User: I want to follow one minibinder of 86 residues through a series of substitutions against a 4Fe-4S dicluster domain-containing protein from the TACK group of archaea.
Target sequence: MFKIDRELSDKSNILEQRVLIYDPRKCSGCMYCMIACSFHHYGIIDLNKAFLHVYEDEEKPGSFINIFCTHCEYPACEAACPAEPKAITKDPDSGIVKIDKLRCIGCRSCIYACPNSIPFFDETYDTCVKCDFCNGDPICAKYCSTGALRVVSREEAKEIVEVLFTERGD
Starting design: GLKERRERQRFIHSDAKHTARFLKILSKKFPKKLNSKYMKKLKKILKIFLKFEKKLDKGKFTKKDYKKARKIQKKAIITMEKITKN

Predicted structure:
């Protein structure tokens, strides 16, 4: 009885898990998402230490691409992690995918496994590091004053993609 | 067009707001650097963004002004990097 109640609670959180979504039509290219990210995590401003990357689209001048961790439903970085116990895990309630620096052996397998190459090796720690969603309160979205980068539920993200896909005919 | 004008507006307001916010944050975090070369430069950059904001509010902010503001943003980022890395 108690086991069943806990299992039901855990499974009901999947659609409520928070993710980032990005609308390039609203992005100003101000770069403050990266500035805030590096300052939050390192206490320094260094765009190369930010866990997301914004750059101008060469094919559409004036438009910006934003590459960020999607905290994947089936994380390739976790699957590729050889540490025992794994250094990379996905929290079943929040959906947040994190690297535990104490468990990480620095092999860099997660960098090559990630389709967005979000993890990177940090010489300061001798481990890989990646976006940790700021433990549920992403600083990058807080510094996006245009609303281009937002936190939404997994359910809402699916609805937004479906609407945009239908309207564009893509 | 109208979309490009809205993009320029969003950029200037965003940069003025966040440059001011980060100047305050960095001043509190690094009080020994308040009179530093880089903190003074960041203050000057904020004044420039505020002037662009006023020009935008009067309807006189041009595409040339926008390109200049983008270059100044890059200087602001480098300046903030120098403040925090030393």
């Amino acid at each position: 009885m108690f086991k069943i109640d806990r299992e039901l609670s855990d499974k009901s959180n999947i659609l409520e898990q928070r993710v980032l979504i990005y609308d390039p039509r609203k992005c100003s290219g101000c770069m403050y998402c990266m500035i805030a990210c590096s300052f939050h995590h390192y206490g320094i401003i260094d765009l190369n230490k930010a866990f997301l990357h914004v750059y101008e689209d060469e094919e559409k001048p004036g438009s910006f691409i934003n590459i960020f961790c999607t905290h994947c439903e089936y994380p390739a970085c976790e699957a590729a992690c050889p540490a025992e116990p794994k250094a990379i895990t996905k929290d079943p309630d929040s959906g947040i995918v994190k690297i535990d620096k104490l468990r990480c052996i620095g092999c860099r397998s997660c960098i090559y496994a990630c389709p967005n190459s979000i993890p990177f090796f940090d010489e300061t720690y001798d481990t890989c590091v990646k976006c940790d969603f700021c433990n549920g309160d992403p600083i990058c979205a807080k510094y996006c004053s245009t609303g281009a980068l937002r936190v939404v539920s997994r359910e809402e993200a699916k609805e937004i993609v479906e609407v945009l896909f239908t309207e564009r005919g893509d | 067009g109208l979309k490009e004008r809205r993009e320029r507006q969003r950029f200037i307001h965003s940069d003025a707001k966040h440059t001011a916010r980060f100047l305050k944050i960095l001043s509190k975090k690094f009080p020994k650097k308040l009179n530093s070369k880089y903190m003074k430069k960041l203050k000057k950059i904020l004044k420039i963004f505020l002037k662009f904001e006023k020009k935008l509010d009067k309807g006189k902010f041009t595409k040339k002004d926008y390109k200049k503001a983008r270059k100044i943003q890059k200087k602001a980022i480098i300046t903030m990097e120098k403040i925090t890395k030393n």
What is this target, and where does the binder sit?

Reply: It belongs to a family whose cysteines hold iron-sulfur clusters, and the sequence may be one domain of a larger protein. The site centres on a helix bearing Tyr32, Ile35, Ala36 and Phe39. Around it lie the loop from Ser28 to Met31, the loop from Gly43 to Leu47, Phe64 on a strand, and a stretch from Lys142 to Thr146. The binder covers this surface with its helices 1 and 3. Structures and outcomes here are all computer predictions; nobody has measured binding.

User: Take the first design: tryptophan in place of the binder's Thr19, with valine in place of its Met80. What happens?

Reply: In the parent, Thr19 on helix 1 hydrogen-bonds to the target's Tyr32, while Met80 on helix 3 packs against Tyr32 and Ile45. With both substitutions the design is far inferior by the score, so the starting design remains the parent. Trp19 makes only slight contact with Ile35, and Val80 keeps Ile45 but loses Tyr32. The shorter valine probably fills less of the greasy surface, though the pair can't be separated.

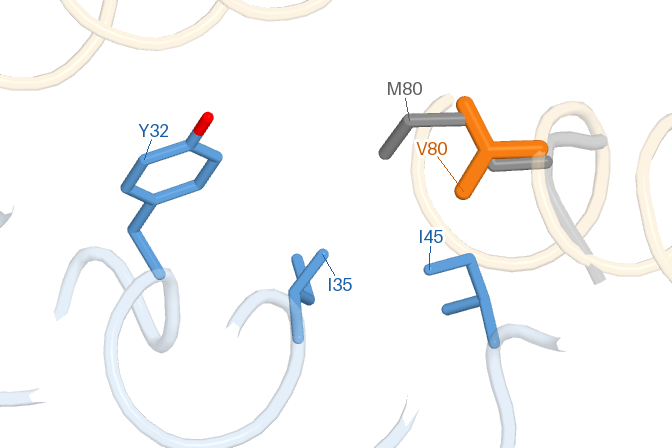
Valine in place of the binder's Met80, with the old side chain in gray, the new one in orange and the target's Tyr32, Ile35 and Ile45 in blue. In every panel, a dashed line is a polar contact in that particular model; the text counts only contacts that most of the models share.

User: Next, asparagine in place of His18, alone.

Reply: His18, on helix 1, packs against the target's Tyr32 and Tyr143, and its side chain hydrogen-bonds to the backbone of Tyr143. The new design is superior by the score and becomes the parent. Asn18 keeps the hydrogen bond and the contact with Tyr32 but gives up packing on Tyr143. Perhaps a smaller polar side chain simply fits better here; the contacts alone don't show a clear gain at this position.

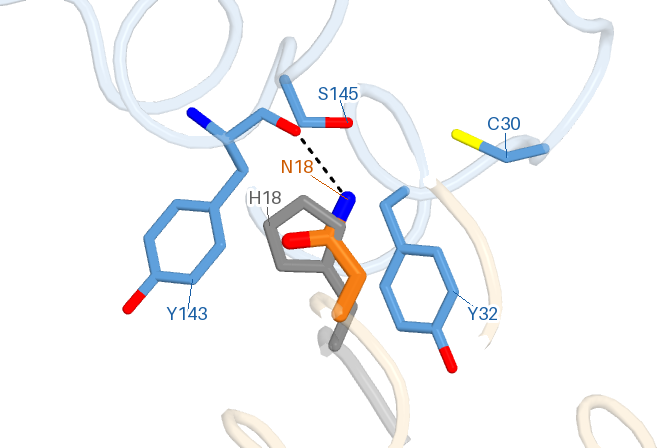
Asparagine in place of the binder's His18, near the target's Cys30, Tyr32, Tyr143 and Ser145.

User: What about isoleucine in place of that Asn18?

Reply: The residue being replaced packs on Tyr32 and hydrogen-bonds to the backbone of Tyr143. Isoleucine is expected to hurt badly, and the parent keeps Asn18. Ile18 touches Cys30 and Tyr32, but it has no polar group in its side chain to replace the lost hydrogen bond, which is the likely problem.

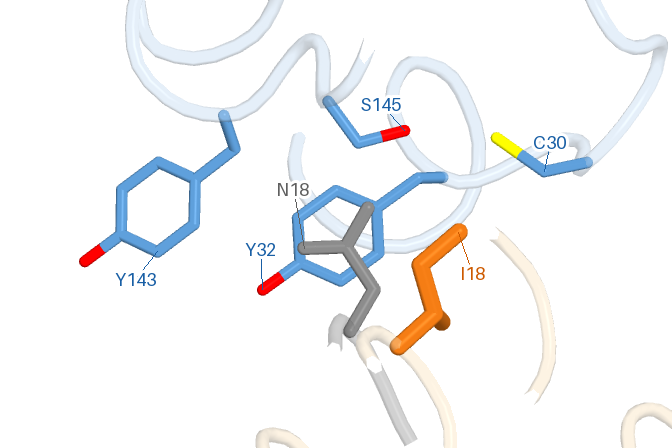
Isoleucine in place of the binder's Asn18, with the target's Cys30, Tyr32, Tyr143 and Ser145.

User: Now isoleucine in place of Phe22, again on its own.

Reply: Phe22 sits in the middle of the helix 1 contact, packed against the target's Tyr32, Ile35, Ala36, Phe39, Ile45 and Tyr143. By the score this design is inferior, and Phe22 stays in the parent. Ile22 reaches only Tyr32 and Ile45. Isoleucine is greasy too, but it is smaller and lacks the aromatic ring, so it likely covers too little of the pocket.

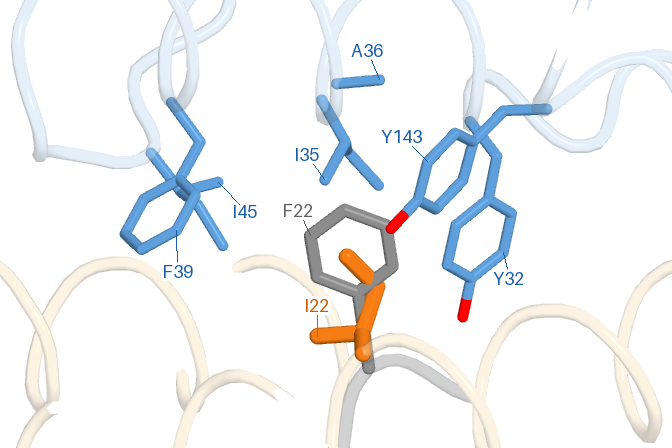
Isoleucine in place of the binder's Phe22, facing the target's Tyr32, Ile35, Ala36, Phe39, Ile45 and Tyr143.

User: Try a pair: serine in place of Asn18 and glutamate in place of Gln73.

Reply: Asn18 has the contacts already described. Gln73, on helix 3, packs on the target's Cys30 and hydrogen-bonds to the backbone of Gly29 and Cys30. The design comes out level with the parent, which is kept. Ser18 still packs on Tyr32 and Glu73 on Cys30, but the hydrogen bonds from both positions are gone. The contacts don't explain why that loss costs so little.

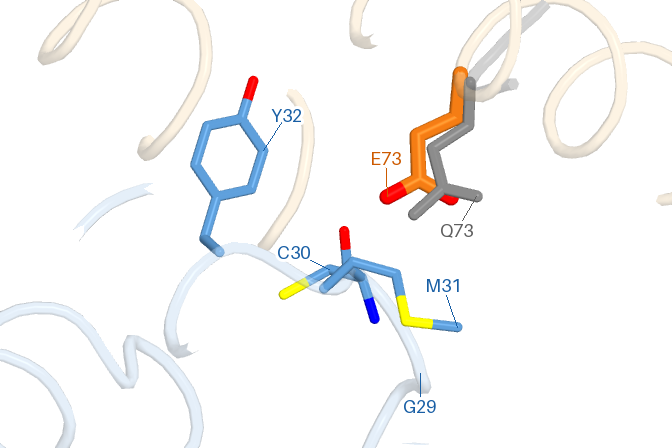
Glutamate in place of the binder's Gln73, beside the target's Gly29, Cys30, Met31 and Tyr32.

User: Then asparagine in place of Gln73, together with glutamine in place of Lys85.

Reply: Gln73 holds the backbone of Gly29 and Cys30, as before. Lys85, also on helix 3, packs on the target's Ile44 and Asp46 and forms a salt bridge with Asp46. This pair is superior by the score and becomes the new parent. Asn73 keeps a hydrogen bond to the backbone of Cys30, while Gln85 trades the salt bridge for one to the backbone of Ile45. Polar, uncharged side chains seem to suit both places, but which substitution helps is not settled.

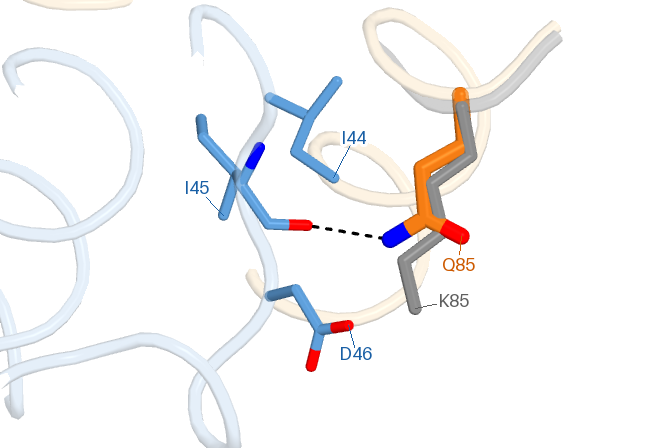
Glutamine in place of the binder's Lys85, with the target's Ile44, Ile45 and Asp46.

User: How about serine in place of Thr19 and tryptophan in place of Phe22?

Reply: Thr19 hydrogen-bonds to Tyr32, and Phe22 packs on its six target neighbours. The result is on a par with the parent, which carries on unchanged. Ser19 has only slight contact with Tyr32, yet Trp22 touches all six residues that Phe22 did. A large aromatic side chain probably preserves the greasy contact.

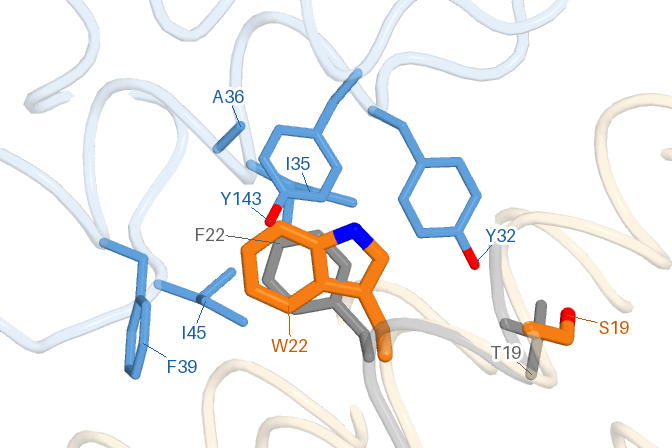
Tryptophan in place of the binder's Phe22 and serine in place of its Thr19, near the target's Tyr32, Ile35, Ala36, Phe39, Ile45 and Tyr143.

User: Tyrosine in place of Ser14, with aspartate in place of Arg21?

Reply: Both lie on helix 1. Ser14 packs on the target's Cys30 and hydrogen-bonds to Ser145; Arg21 packs on Tyr143 and hydrogen-bonds to the backbone of Lys142. Together the changes are expected to hurt, so neither is carried forward. Tyr14 packs on Ser145 only, Asp21 has no steady target contact, and Arg10 loses its own contacts. The shorter, oppositely charged Asp21 may be part of the trouble, though Tyr14 could be as well.

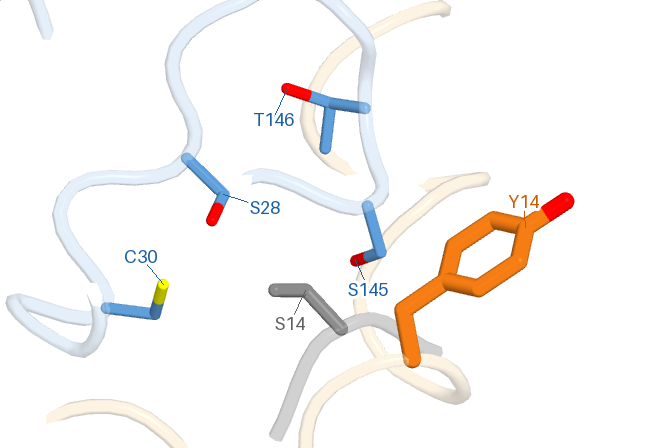
Tyrosine in place of the binder's Ser14, close to the target's Ser28, Cys30, Ser145 and Thr146.

User: What if valine takes the place of Leu26 while lysine returns in place of Gln85?

Reply: Leu26, on helix 1, packs on the target's Phe39 and Ile45. Gln85 packs on Ile44 and hydrogen-bonds to the backbone of Ile45. The score puts this design far below the parent, which stands. Lys85 recovers its salt bridge with Asp46, but Val26 has no steady contact left. Since an earlier parent carried Lys85, the shortened side chain at 26 is the likelier cause, though not an isolated one.

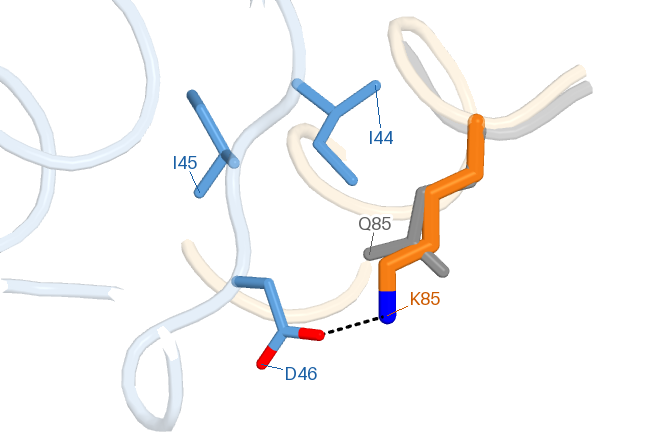
Lysine in place of the binder's Gln85, with the target's Ile44, Ile45 and Asp46.

User: Arginine in place of Lys17 and phenylalanine in place of Met80?

Reply: Lys17 has only slight contact with the target's Ser145, and Met80 packs on Tyr32 and Ile45. The pair is inferior by the score; Met80 and Lys17 remain. Arg17 does no more than Lys17 did, and Phe80 touches the same two residues as methionine. Leu26, however, loses Ile45. A stiffer aromatic ring at 80 may crowd its neighbours, but that is a tentative reading.

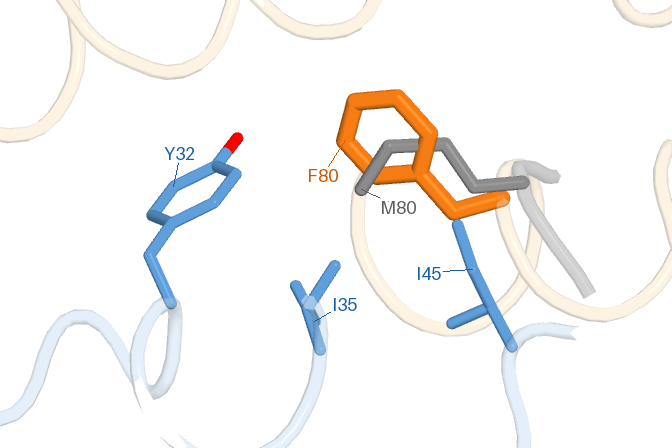
Phenylalanine in place of the binder's Met80, against the target's Tyr32, Ile35 and Ile45.

User: Now histidine in place of Asp15, with glutamine back in place of Asn73.

Reply: Asp15, on helix 1, lies at the edge, with slight contact to the target's Cys30 and Tyr32; Asn73 hydrogen-bonds to the backbone of Cys30. The score hardly separates this design from the parent, so nothing changes. His15 packs on Cys30, and Gln73 hydrogen-bonds to the backbone of both Gly29 and Cys30. Both amides can serve at 73, it seems, although His15 might mask a difference.

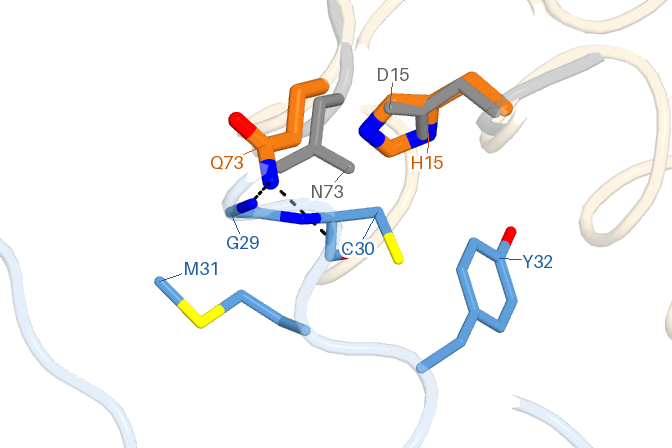
Glutamine in place of the binder's Asn73 and histidine in place of its Asp15, by the target's Gly29, Cys30, Met31 and Tyr32.

User: And glycine in place of Asp15 plus alanine in place of Asn73?

Reply: The old residues are the same two: a marginal Asp15 and an Asn73 bound to the backbone of Cys30. This time the design is inferior, and the parent is retained. Neither Gly15 nor Ala73 keeps a steady target contact. Alanine cannot make the side-chain hydrogen bond, and glycine tends to loosen a helix; either could contribute.

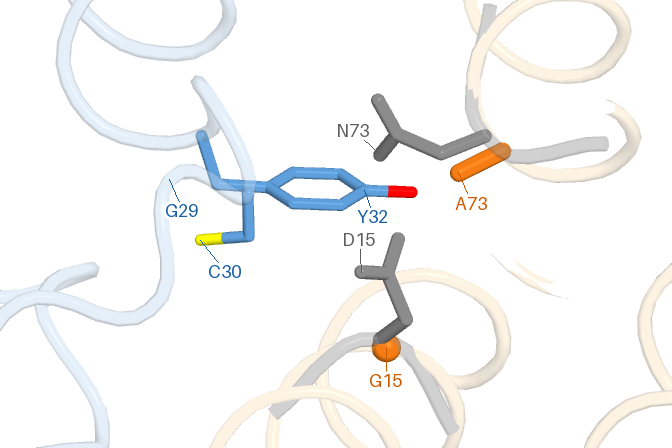
Alanine in place of the binder's Asn73 and glycine in place of its Asp15, near the target's Gly29, Cys30 and Tyr32.

User: Consider glutamate in place of Arg10 and histidine in place of Ser14.

Reply: Arg10, on helix 1, packs on the target's Lys26 and hydrogen-bonds to the backbone of Arg25. Ser14 packs on Cys30 and hydrogen-bonds to Ser145. There is no real difference by the score, and the parent stays. Glu10 has only slight contact with Thr146, while His14 keeps the old contacts and adds Cys144, Ser145 and Thr146 to its packing. The larger histidine may make up for what position 10 loses.

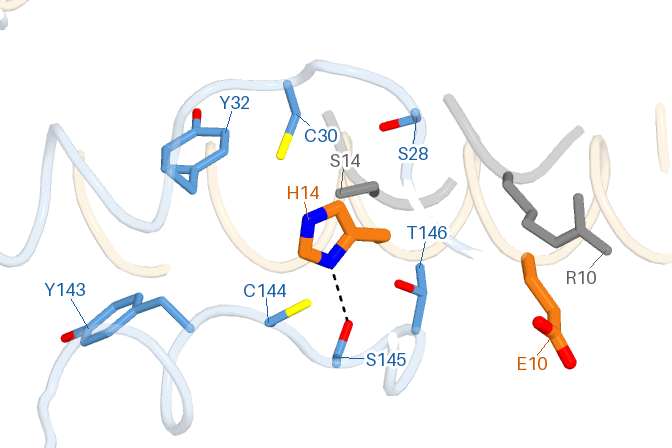
Histidine in place of the binder's Ser14 and glutamate in place of its Arg10, with the target's Ser28, Cys30, Tyr32, Tyr143, Cys144, Ser145 and Thr146.

User: Tyrosine in place of Arg10, then, along with isoleucine in place of Phe22?

Reply: Arg10 holds Arg25 and Lys26, and Phe22 fills its six-residue patch. The design is expected to hurt predicted binding, so both residues stay. Tyr10 packs on Lys26 and Thr146, but Ile22 keeps only Tyr32, Ile35 and Tyr143. Isoleucine at 22 was inferior by itself, so its smaller size probably accounts for at least part of this; Tyr10 cannot be judged.

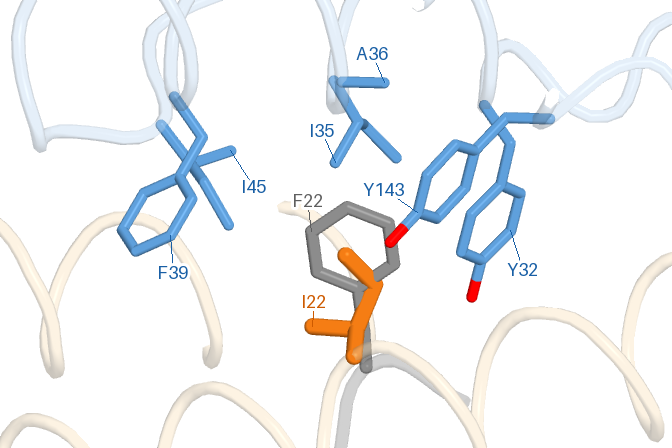
Isoleucine in place of the binder's Phe22, in the design that also has Tyr10, with the target's Tyr32, Ile35, Ala36, Phe39, Ile45 and Tyr143.

User: The same isoleucine in place of Phe22, but paired with tryptophan in place of Glu81?

Reply: Glu81, on helix 3, packs on the target's Ile45 with its negative charge close to that of Asp46. Phe22 is as before. Again the score is inferior to the parent's, which is kept. Trp81 packs on Ile45 and Asp46 and removes the like charge, but Gln85 loses its contacts with Ile44 and Ile45, and Ile22 again misses Ala36, Phe39 and Ile45. The smaller side chain at 22 is again a likely contributor.

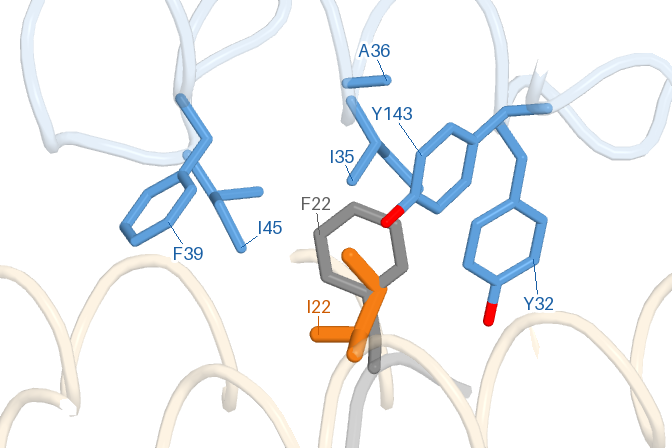
Isoleucine in place of the binder's Phe22, in the design that also has Trp81, with the target's Tyr32, Ile35, Ala36, Phe39, Ile45 and Tyr143.

User: Aspartate in place of Asn18 and leucine in place of Phe22?

Reply: Asn18 packs on Tyr32 and bonds to the backbone of Tyr143; Phe22 packs on all six neighbours. This design falls far short of the parent by the score and is dropped. Asp18 still packs on Tyr32 but hydrogen-bonds to Ser145 instead, and Leu22 reaches only Tyr32, Ile35 and Tyr143. Losing the aromatic ring likely matters, and the new charge at 18 may add to it.

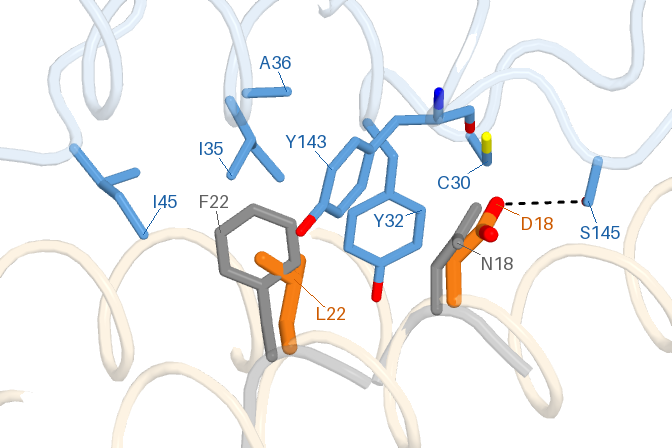
Leucine in place of the binder's Phe22 and aspartate in place of its Asn18, beside the target's Cys30, Tyr32, Ile35, Ala36, Ile45, Tyr143 and Ser145.

User: Lysine in place of Leu26, with valine in place of Thr84?

Reply: Leu26 packs on Phe39 and Ile45. Thr84, on helix 3, packs on Phe39, Ile44 and Ile45 and hydrogen-bonds to the backbone of Ile45. The pair is far inferior by the score, and the parent holds. The prediction doesn't settle on a reliable placement, so no new contacts can be read. A charged lysine facing greasy residues is a plausible cause, but valine's missing hydroxyl may matter too.

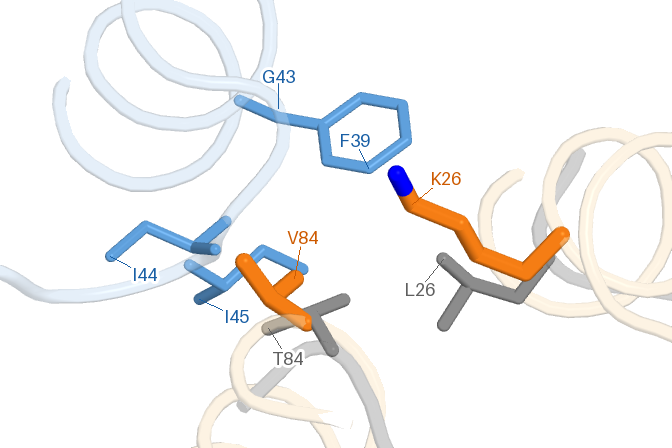
Valine in place of the binder's Thr84 and lysine in place of its Leu26, laid onto the parent's pose near the target's Phe39, Gly43, Ile44 and Ile45.

User: Which design ends up ahead, and how does it differ from the start?

Reply: It is the one with Asn18, Asn73 and Gln85 in place of His18, Gln73 and Lys85. It is superior to the starting design by the score, and its interface is predicted with confidence.
Final design: GLKERRERQRFIHSDAKNTARFLKILSKKFPKKLNSKYMKKLKKILKIFLKFEKKLDKGKFTKKDYKKARKINKKAIITMEKITQN

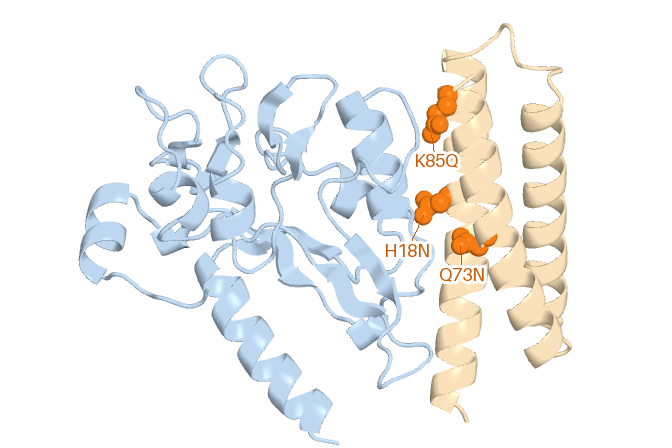
The whole final complex, with the target in pale blue, the binder in pale orange and the side chains that differ from the start as orange spheres.

User: So what does this target want from a binder?

Reply: The predictions favor a greasy core with polar contacts around it. At position 22, facing Tyr32, Ile35, Ala36, Phe39, Ile45 and Tyr143, they favor a large aromatic: isoleucine alone is inferior, every design with isoleucine or leucine there falls behind, and tryptophan holds level beside Ser19. Leucine is favored at 26, against Phe39 and Ile45, since the designs with valine or lysine are far inferior, though each had a partner change. Methionine at 80 is the safer choice, with the same caution.

Position 18, by Tyr32 and Tyr143, favors a small, polar, uncharged side chain. Asparagine is superior to histidine, serine holds level in a pair, and isoleucine is far inferior. Aspartate looks risky, but was tried only alongside Leu22.

At 73, an amide that reaches the backbone of Cys30 is a sound choice, though glutamate's level result in a pair says the hydrogen bond may not be essential. Glutamine at 85 came in with a superior pair, so its own share is unknown. Keeping Thr84 and Arg21 is prudent rather than proven.

Positions 10 and 14 seem more forgiving, as Glu10 with His14 holds level. What to avoid, above all, is shrinking the aromatic at 22 or putting a greasy side chain at 18; a charge at 26 also looks unwise.